Student: Which surface does this 75-residue minibinder cover? The target is the major tail protein from Moabitevirus, possibly just one domain of it.

Target: MARIAFNPANSADDEFTRLLVNGTIIPELKAIKLTTDYTVTTPAAANTGEKDGNTVIGLTPAAGSKLLKGDAREFYYDRLSIASELTRKAVNLKSADALTPANRDAFALTCVKAVWDKFVAADVVFKEDKTEGEVVAYVYTIKADNKVFNGEFTITSGDQTLQSFSENLGGFDAPAA

Starting binder: LSEEERKEREKDEKMEELKRLFKEFRRMEKEGKSEEELEKQRKKIMDVIEQIVRQKDVPLTLEEFMAIPYIANEV

Computed backbone of the complex, before any changes:
Amino acid sequence: MARIAFNPANSADDEFTRLLVNGTIIPELKAIKLTTDYTVTTPAAANTGEKDGNTVIGLTPAAGSKLLKGDAREFYYDRLSIASELTRKAVNLKSADALTPANRDAFALTCVKAVWDKFVAADVVFKEDKTEGEVVAYVYTIKADNKVFNGEFTITSGDQTLQSFSENLGGFDAPAA
Amino acid sequence: LSEEERKEREKDEKMEELKRLFKEFRRMEKEGKSEEELEKQRKKIMDVIEQIVRQKDVPLTLEEFMAIPYIANEV
């Protein structure tokens, strides 16, 4: 199977279907649809072999499909790491506002929407409070059943070090024009 | 045989023909056959693919569904 560039205009389910039919010029085979023709398991991390993807997913032909039949099979592919994509897009994971349980989900969602604007709150799952001292840190994961993205990321807030504040003298403005 | 069973048998026969034609195409490539000879074989392969996918109400296994586009792209 050839790799495809992720198209952020599409849903994750549509992108998975696009990957599944990738490289075919045969219109009849491109017509398959999730639920109608096949069902899937929750994607899972795969043991990485040099020929396997980072993700395994089971496909089962749906009863009554006019296009597919027969036994279920496992398929291997690469999901996109949310951490890598946040880095590639230079998304700032440090909140200017103090993060609390009341506002952290909204900030986490804002961060990942910079990668893909179709993320919704349900896609971003709080995992762990890793706060140490005055630096608040919350770990989030992408919902396990997301077919395109996986992985974890950490959002933070907290006071700048006292050294940074005491060392900041301000500065000069440019001369008036 | 029911009509459905007859259609599936016909599809299975065409799938076996497709695999044979593809193996022959690979052999012809390895032997350095001319582009004209390869194109003739390619047309046979694509004709069989068309016959398979145009069969109405004859669903494919996942193996067949993956094999057909693979072969089409390799020739």

Tutor: It covers a hydrophobic patch that includes the target's Ile26, Leu29, Ile32, Leu68 and Phe75, bordered by the charged Glu28, Lys69 and Arg73. The binder's second and third helices lie against it, and the loop between them makes backbone hydrogen bonds with the target's Leu67 and Lys69. Every structure and outcome we discuss is computed, not measured.

Student: What happens to the binder with Glu8→Asp and Val53→Phe?

Tutor: It scores far below the starting design. In the original, Glu8 forms a salt bridge with the target's Lys69, and Val53, in the second helix, rests against the target's Ile26, Glu28 and Leu29. The variant cannot be placed reliably, so its contacts are unknown and either mutation could be responsible.

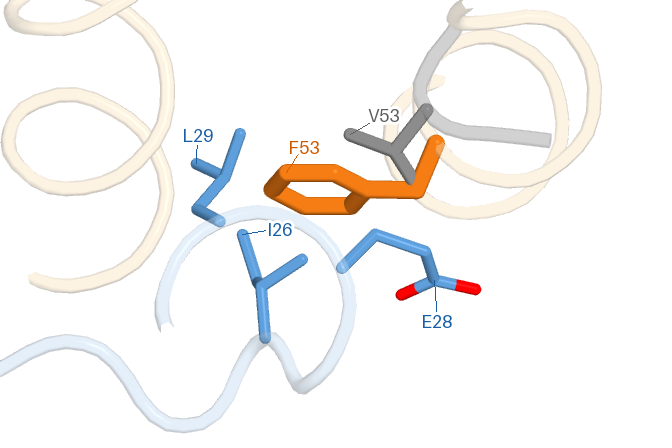
Val53→Phe overlaid on the earlier pose near Ile26, Glu28 and Leu29, with the old side chain gray, the new one orange and target residues blue. Throughout, dashed lines are the polar contacts of just the one model drawn; some don't hold up in repeat predictions, and the text doesn't count them.

Student: What about Glu8→Trp, Leu60→Asn, Phe65→Tyr and Ala72→Thr?

Tutor: Predicted binding is far weaker than at the start, and no dependable pose emerges. Trp8 cannot form a salt bridge, and Tyr65 adds a hydroxyl to a ring that sat among the target's Leu29, Ile32 and Leu68. Leu60 supplies the loop's backbone hydrogen bonds, while Ala72 only grazes the target. The effects cannot be separated.

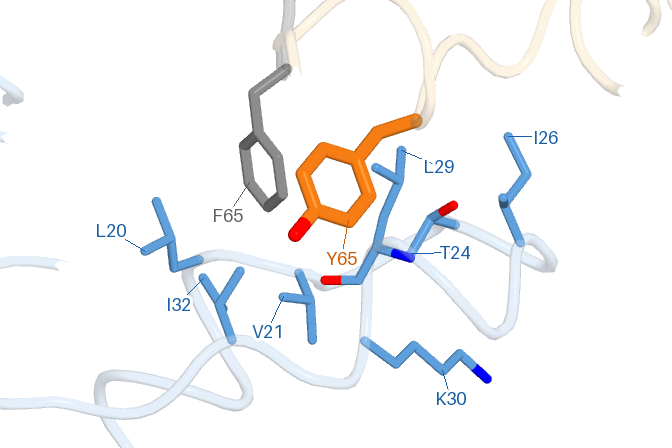
Phe65→Tyr overlaid on the earlier pose, with the target's Val21, Leu29 and Ile32.

Student: And Glu8→Ile with Pro69→Trp?

Tutor: That pair scores below the starting design. Ile8 loses the salt bridge and only brushes the target's Lys69. In the third helix, Trp69 gives up proline's contact with the target's Leu29, reaching Met1, Ala2 and Val21 and hydrogen bonding to the Leu20 backbone. Those gains may not make up for the losses.

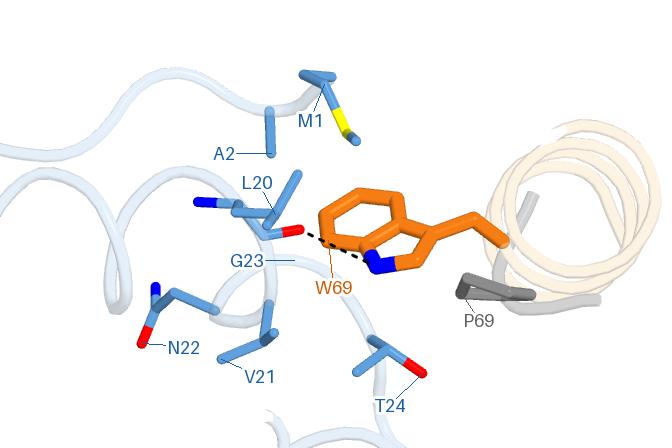
Pro69→Trp beside the target's Met1, Leu20, Val21 and Thr24.

Student: How do Glu8→Asp and Arg54→Ala fare?

Tutor: They score about level with the starting design, which we keep. Asp8 preserves the salt bridge to the target's Lys69, and Ala54 loses only a marginal contact with the target's Glu28. Since aspartate is tolerated here, Val53→Phe is the likelier cause of the first trial's drop.

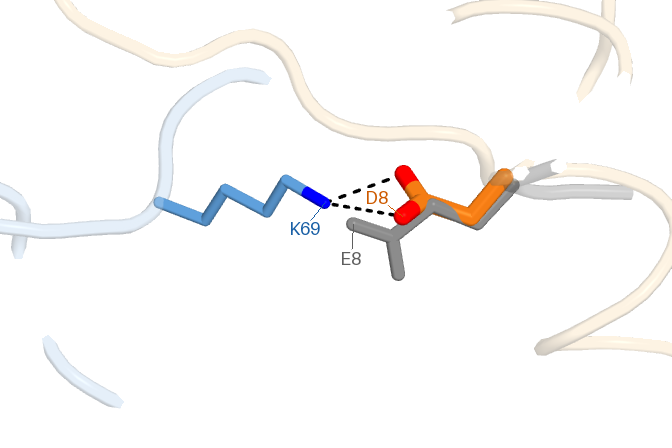
Glu8→Asp beside the target's Lys69.

Student: Suppose we make Ile49→Thr, Val53→Tyr and Pro59→Asp.

Tutor: The variant is predicted to bind far more weakly than the start, and its placement is uncertain. All the replaced residues made nonpolar contacts: Ile49 and Val53 around the target's Ile26, and the loop's Pro59 along the target's Leu67, Leu68 and Lys69. More polar side chains may suit these surfaces poorly.

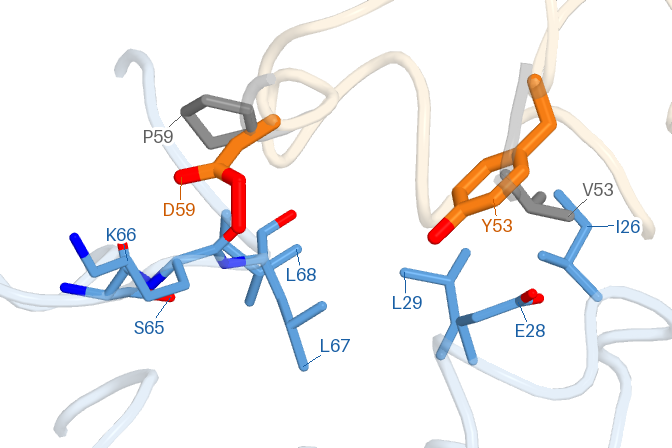
Pro59→Asp and Val53→Tyr near the target's Ile26, Leu29, Leu67 and Leu68.

Student: What do Glu63→Leu, Phe65→Leu and Pro69→Leu do?

Tutor: Together they score above the starting design and give the best design so far. Leu63 lies against the target's Arg73, which glutamate hardly reached, and Leu65 keeps phenylalanine's partners. Leu69 adds the target's Val21 to Thr24 and Leu29, although the binder's Asn73 loses its hydrogen bond to the target's Gly23 backbone. Leucine also suits a helix better than proline, so Leu69 is a plausible but unproven contributor.

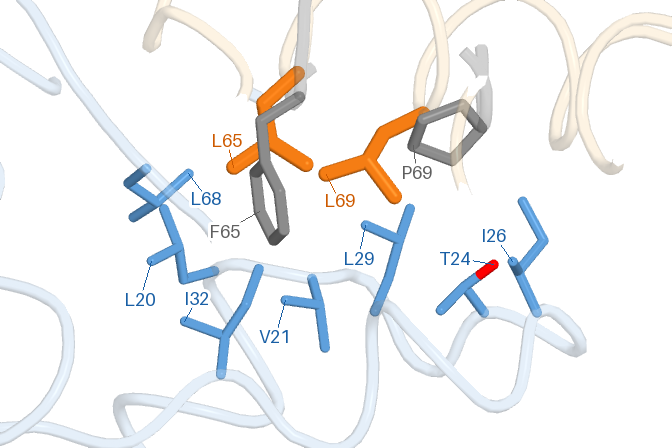
Phe65→Leu and Pro69→Leu among the target's Val21, Thr24, Leu29 and Ile32.

Student: From that design, what about Lys11→Glu, Arg54→Leu, Leu62→Val and Ile68→Lys?

Tutor: The score falls far below the best design so far, with no trustworthy pose. Glu11 removes a like charge near the target's Lys69, but Leu54 forfeits the salt bridge that Arg54 now makes with the target's Glu28. Val62 shortens a side chain nestled against the target's Leu59, Pro61 and Phe75, and Lys68 brings charge near its Ile26 and Leu29. Any of those costs could matter.

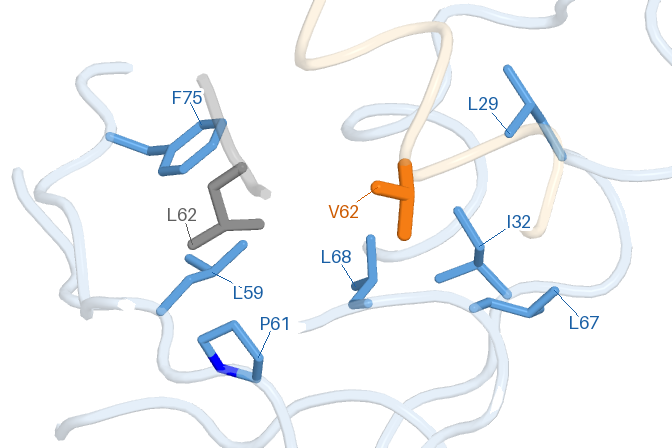
Leu62→Val overlaid on the earlier pose, with the target's Leu59, Pro61 and Phe75.

Student: How about Met46→Phe, Leu63→Glu, Met66→Glu and Asn73→Gln?

Tutor: This set is predicted to bind more tightly and becomes the best design so far. Glu66 keeps methionine's contact with the target's Phe75 and adds a salt bridge to Arg73, which the restored Glu63 also touches. Phe46 meets the target's Ile25, where methionine only skimmed Ile26. Gln73 trades a hydrogen bond with the target's Asn22 for contact with Met1. The charge pairing is an appealing explanation, but it is not isolated.

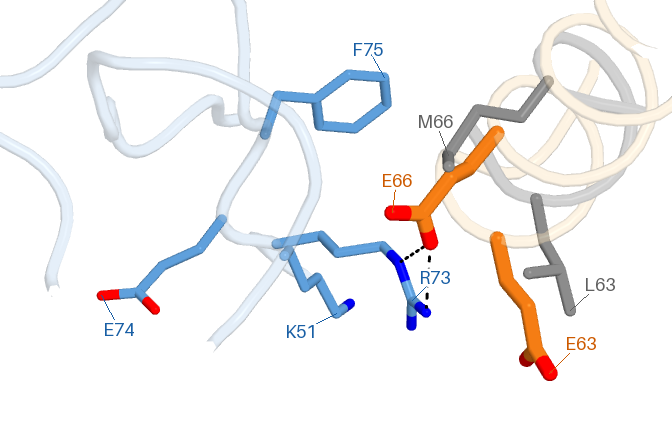
Met66→Glu and Leu63→Glu near the target's Arg73 and Phe75.

Student: And Leu62→Glu, Leu65→Thr and Leu69→Val?

Tutor: These score far below the best design so far, leaving the binding position unresolved. The leucines covered the target's hydrophobic patch, including Val21, Leu29, Leu68 and Phe75. Burying a charge at 62 while shrinking 65 and 69 probably undermines that packing.

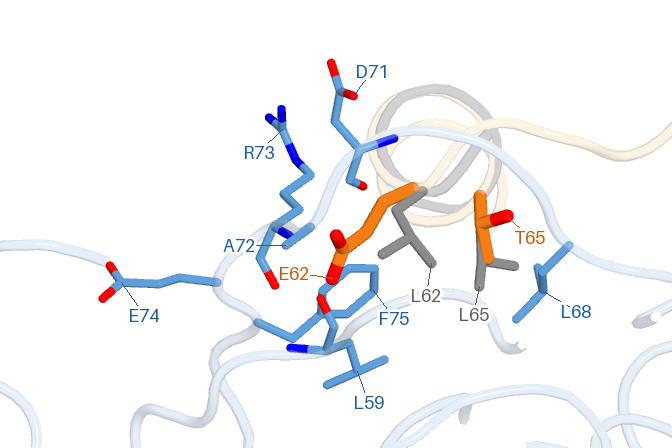
Leu62→Glu and Leu65→Thr overlaid on the earlier pose, with the target's Leu59, Leu68 and Phe75.

Student: What comes of Ile49→Asn, Val53→Trp, Glu63→Gln and Ile68→Met?

Tutor: Weaker predicted binding than the best design so far. Trp53 extends to the target's Ile26 and Ile32 and hydrogen bonds to the Glu28 backbone, so a large ring can be accommodated. However, Asn49 largely lets go of the target's Ile26, Met68 loses a faint contact there, and the binder's Leu65 leaves the target's Phe75. Gln63 still touches the target's Arg73, but without a charge. The losses may outweigh the ring's reach.

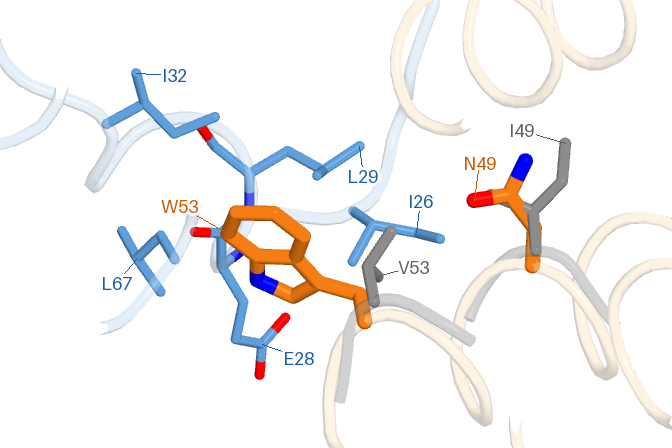
Val53→Trp and Ile49→Asn beside the target's Ile26, Glu28, Leu29 and Ile32.

Student: What about Glu50→Phe with Arg54→Lys?

Tutor: The score is essentially unchanged, so neither is carried forward. Phe50 removes a negative charge near the target's Glu28 and leans on Ile26, while Lys54 touches Glu28 without arginine's salt bridge. The effects might cancel, or both might be small.

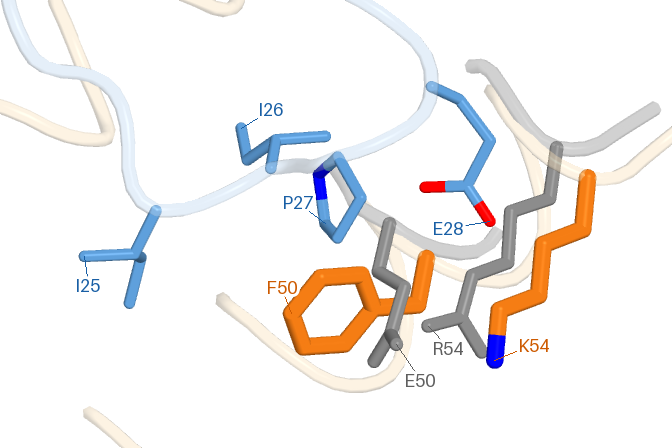
Glu50→Phe and Arg54→Lys near the target's Ile26 and Glu28.

Student: And if we make Glu8→Lys, Leu65→Lys and Glu66→Gln?

Tutor: Predicted binding is much weaker than for the best design so far, and the pose is unreliable. Lys8 and Gln66 remove the acidic partners of the target's Lys69 and Arg73. Lys65 puts a charge where leucine met the target's Leu29, Ile32 and Phase-neighbouring Phe75. Each could plausibly hurt.

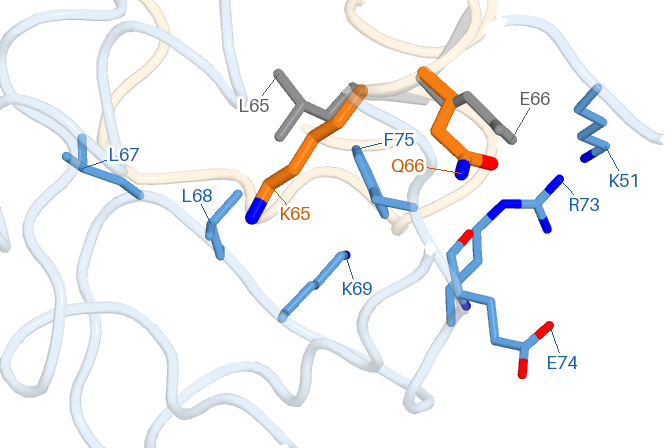
Leu65→Lys and Glu66→Gln overlaid on the earlier pose, with the target's Leu68, Arg73 and Phe75.

Student: How does Glu50→Phe fare alongside Leu65→Phe?

Tutor: It scores above the best design so far and replaces it. Phe65 keeps leucine's partners and adds the target's Val21 and Leu68. Phe50 again removes the like charge by the target's Glu28, but makes only glancing contact. Fuller packing at 65 is the likelier explanation, though it is not isolated. The earlier gain that included Phe65→Leu may therefore have come from its companion mutations.

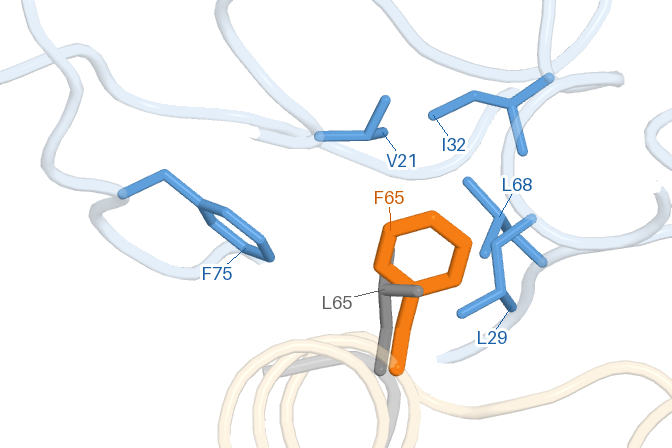
Leu65→Phe among the target's Val21, Leu29, Ile32, Leu68 and Phe75.

Student: What do Arg54→Lys and Gln73→Asp do to that design?

Tutor: They make little difference to the score and are not kept. This time Lys54 retains the salt bridge to the target's Glu28. Asp73 loses glutamine's contact with the target's Met1 and its hydrogen bond to Asn22, which suggests these are not essential.

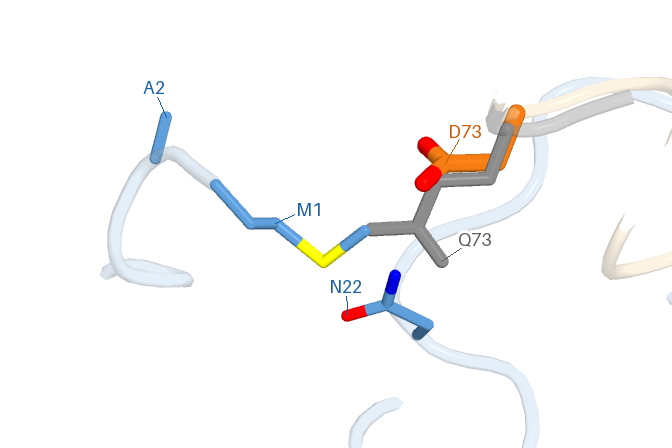
Gln73→Asp near the target's Met1, Ala2 and Asn22.

Student: What about Lys19→Glu, Val53→Ile, Pro59→Val and Phe65→Trp?

Tutor: The variant scores below the best design so far. Position 19 stays clear of the target, and Ile53 loses valine's contact with the target's Leu29. Val59 adds the target's Lys66, and Trp65 adds Leu20 and a hydrogen bond to the Leu29 backbone. The contacts do not clearly explain the decline, though the loop may miss proline's rigidity.

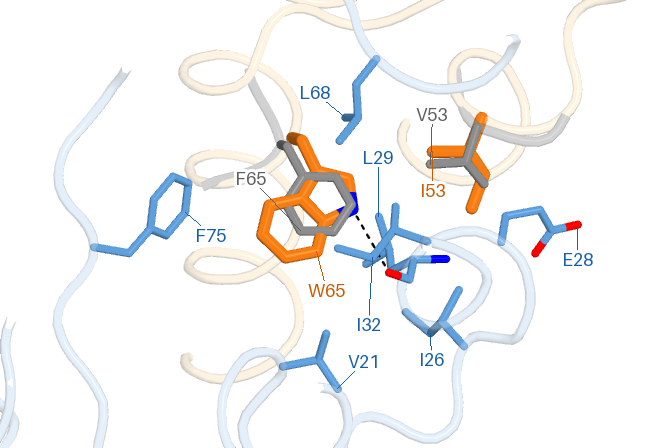
Phe65→Trp and Val53→Ile among the target's Val21, Glu28, Leu29 and Phe75.

Student: And Phe50→Tyr with Gln73→Asn?

Tutor: That pair is predicted to bind more weakly than the best design so far. Tyr50, like phenylalanine, only skims the target around Ile26, and Asn73 loses the hold on the target's Met1 and Asn22. Aspartate lost that too with little effect, so the decline may instead reflect the binder's Phe65 slipping away from the target's Val21 and Phe75.

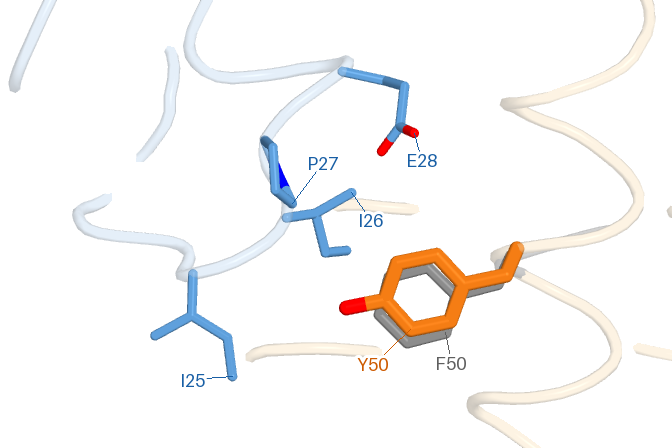
Phe50→Tyr beside the target's Ile25, Ile26, Pro27 and Glu28.

Student: Which design is best overall?

Tutor: The one from the trial pairing Glu50→Phe with Leu65→Phe. It scores far above the start, with a confidently predicted interface, and differs from it by Met46→Phe, Glu50→Phe, Met66→Glu, Pro69→Leu and Asn73→Gln.

Final binder: LSEEERKEREKDEKMEELKRLFKEFRRMEKEGKSEEELEKQRKKIFDVIFQIVRQKDVPLTLEEFEAILYIAQEV

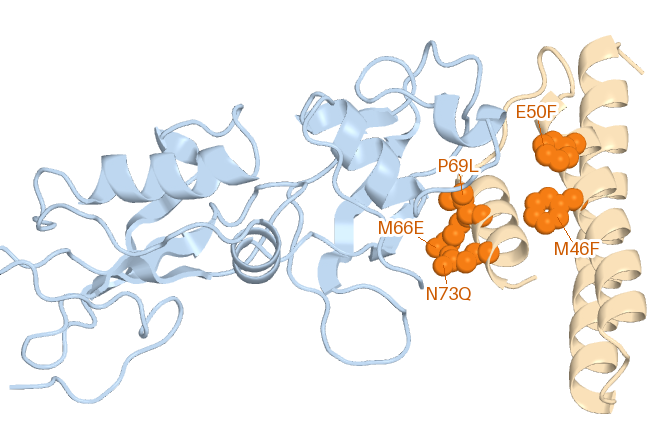
The final complex, with the target pale blue, the binder pale orange and side chains that differ from the start as orange spheres.

Student: So what does this target want from a binder?

Tutor: The predictions favor a hydrophobic face on the third helix: Leu62 against the target's Leu59, Pro61 and Phe75, Phe65 among its Leu29, Ile32 and Leu68, and Leu69 over its Val21 and Thr24. The binder's Phe46 and Val53 extend that cover to the target's Ile26 and Leu29, while Pro59 and the Leu60 backbone hold the loop along the target's Leu67 to Lys69.

At the rim, they favor acidic side chains at binder positions 8 and 66, facing the target's Lys69 and Arg73. Binder positions 54 and 73 appear more forgiving. They disfavor polar or charged side chains at 62 and 65, and no variant with an aromatic ring at 53 or a tryptophan anywhere comes out ahead, even with added contacts. Because the mutations always come in groups, these preferences remain inferences.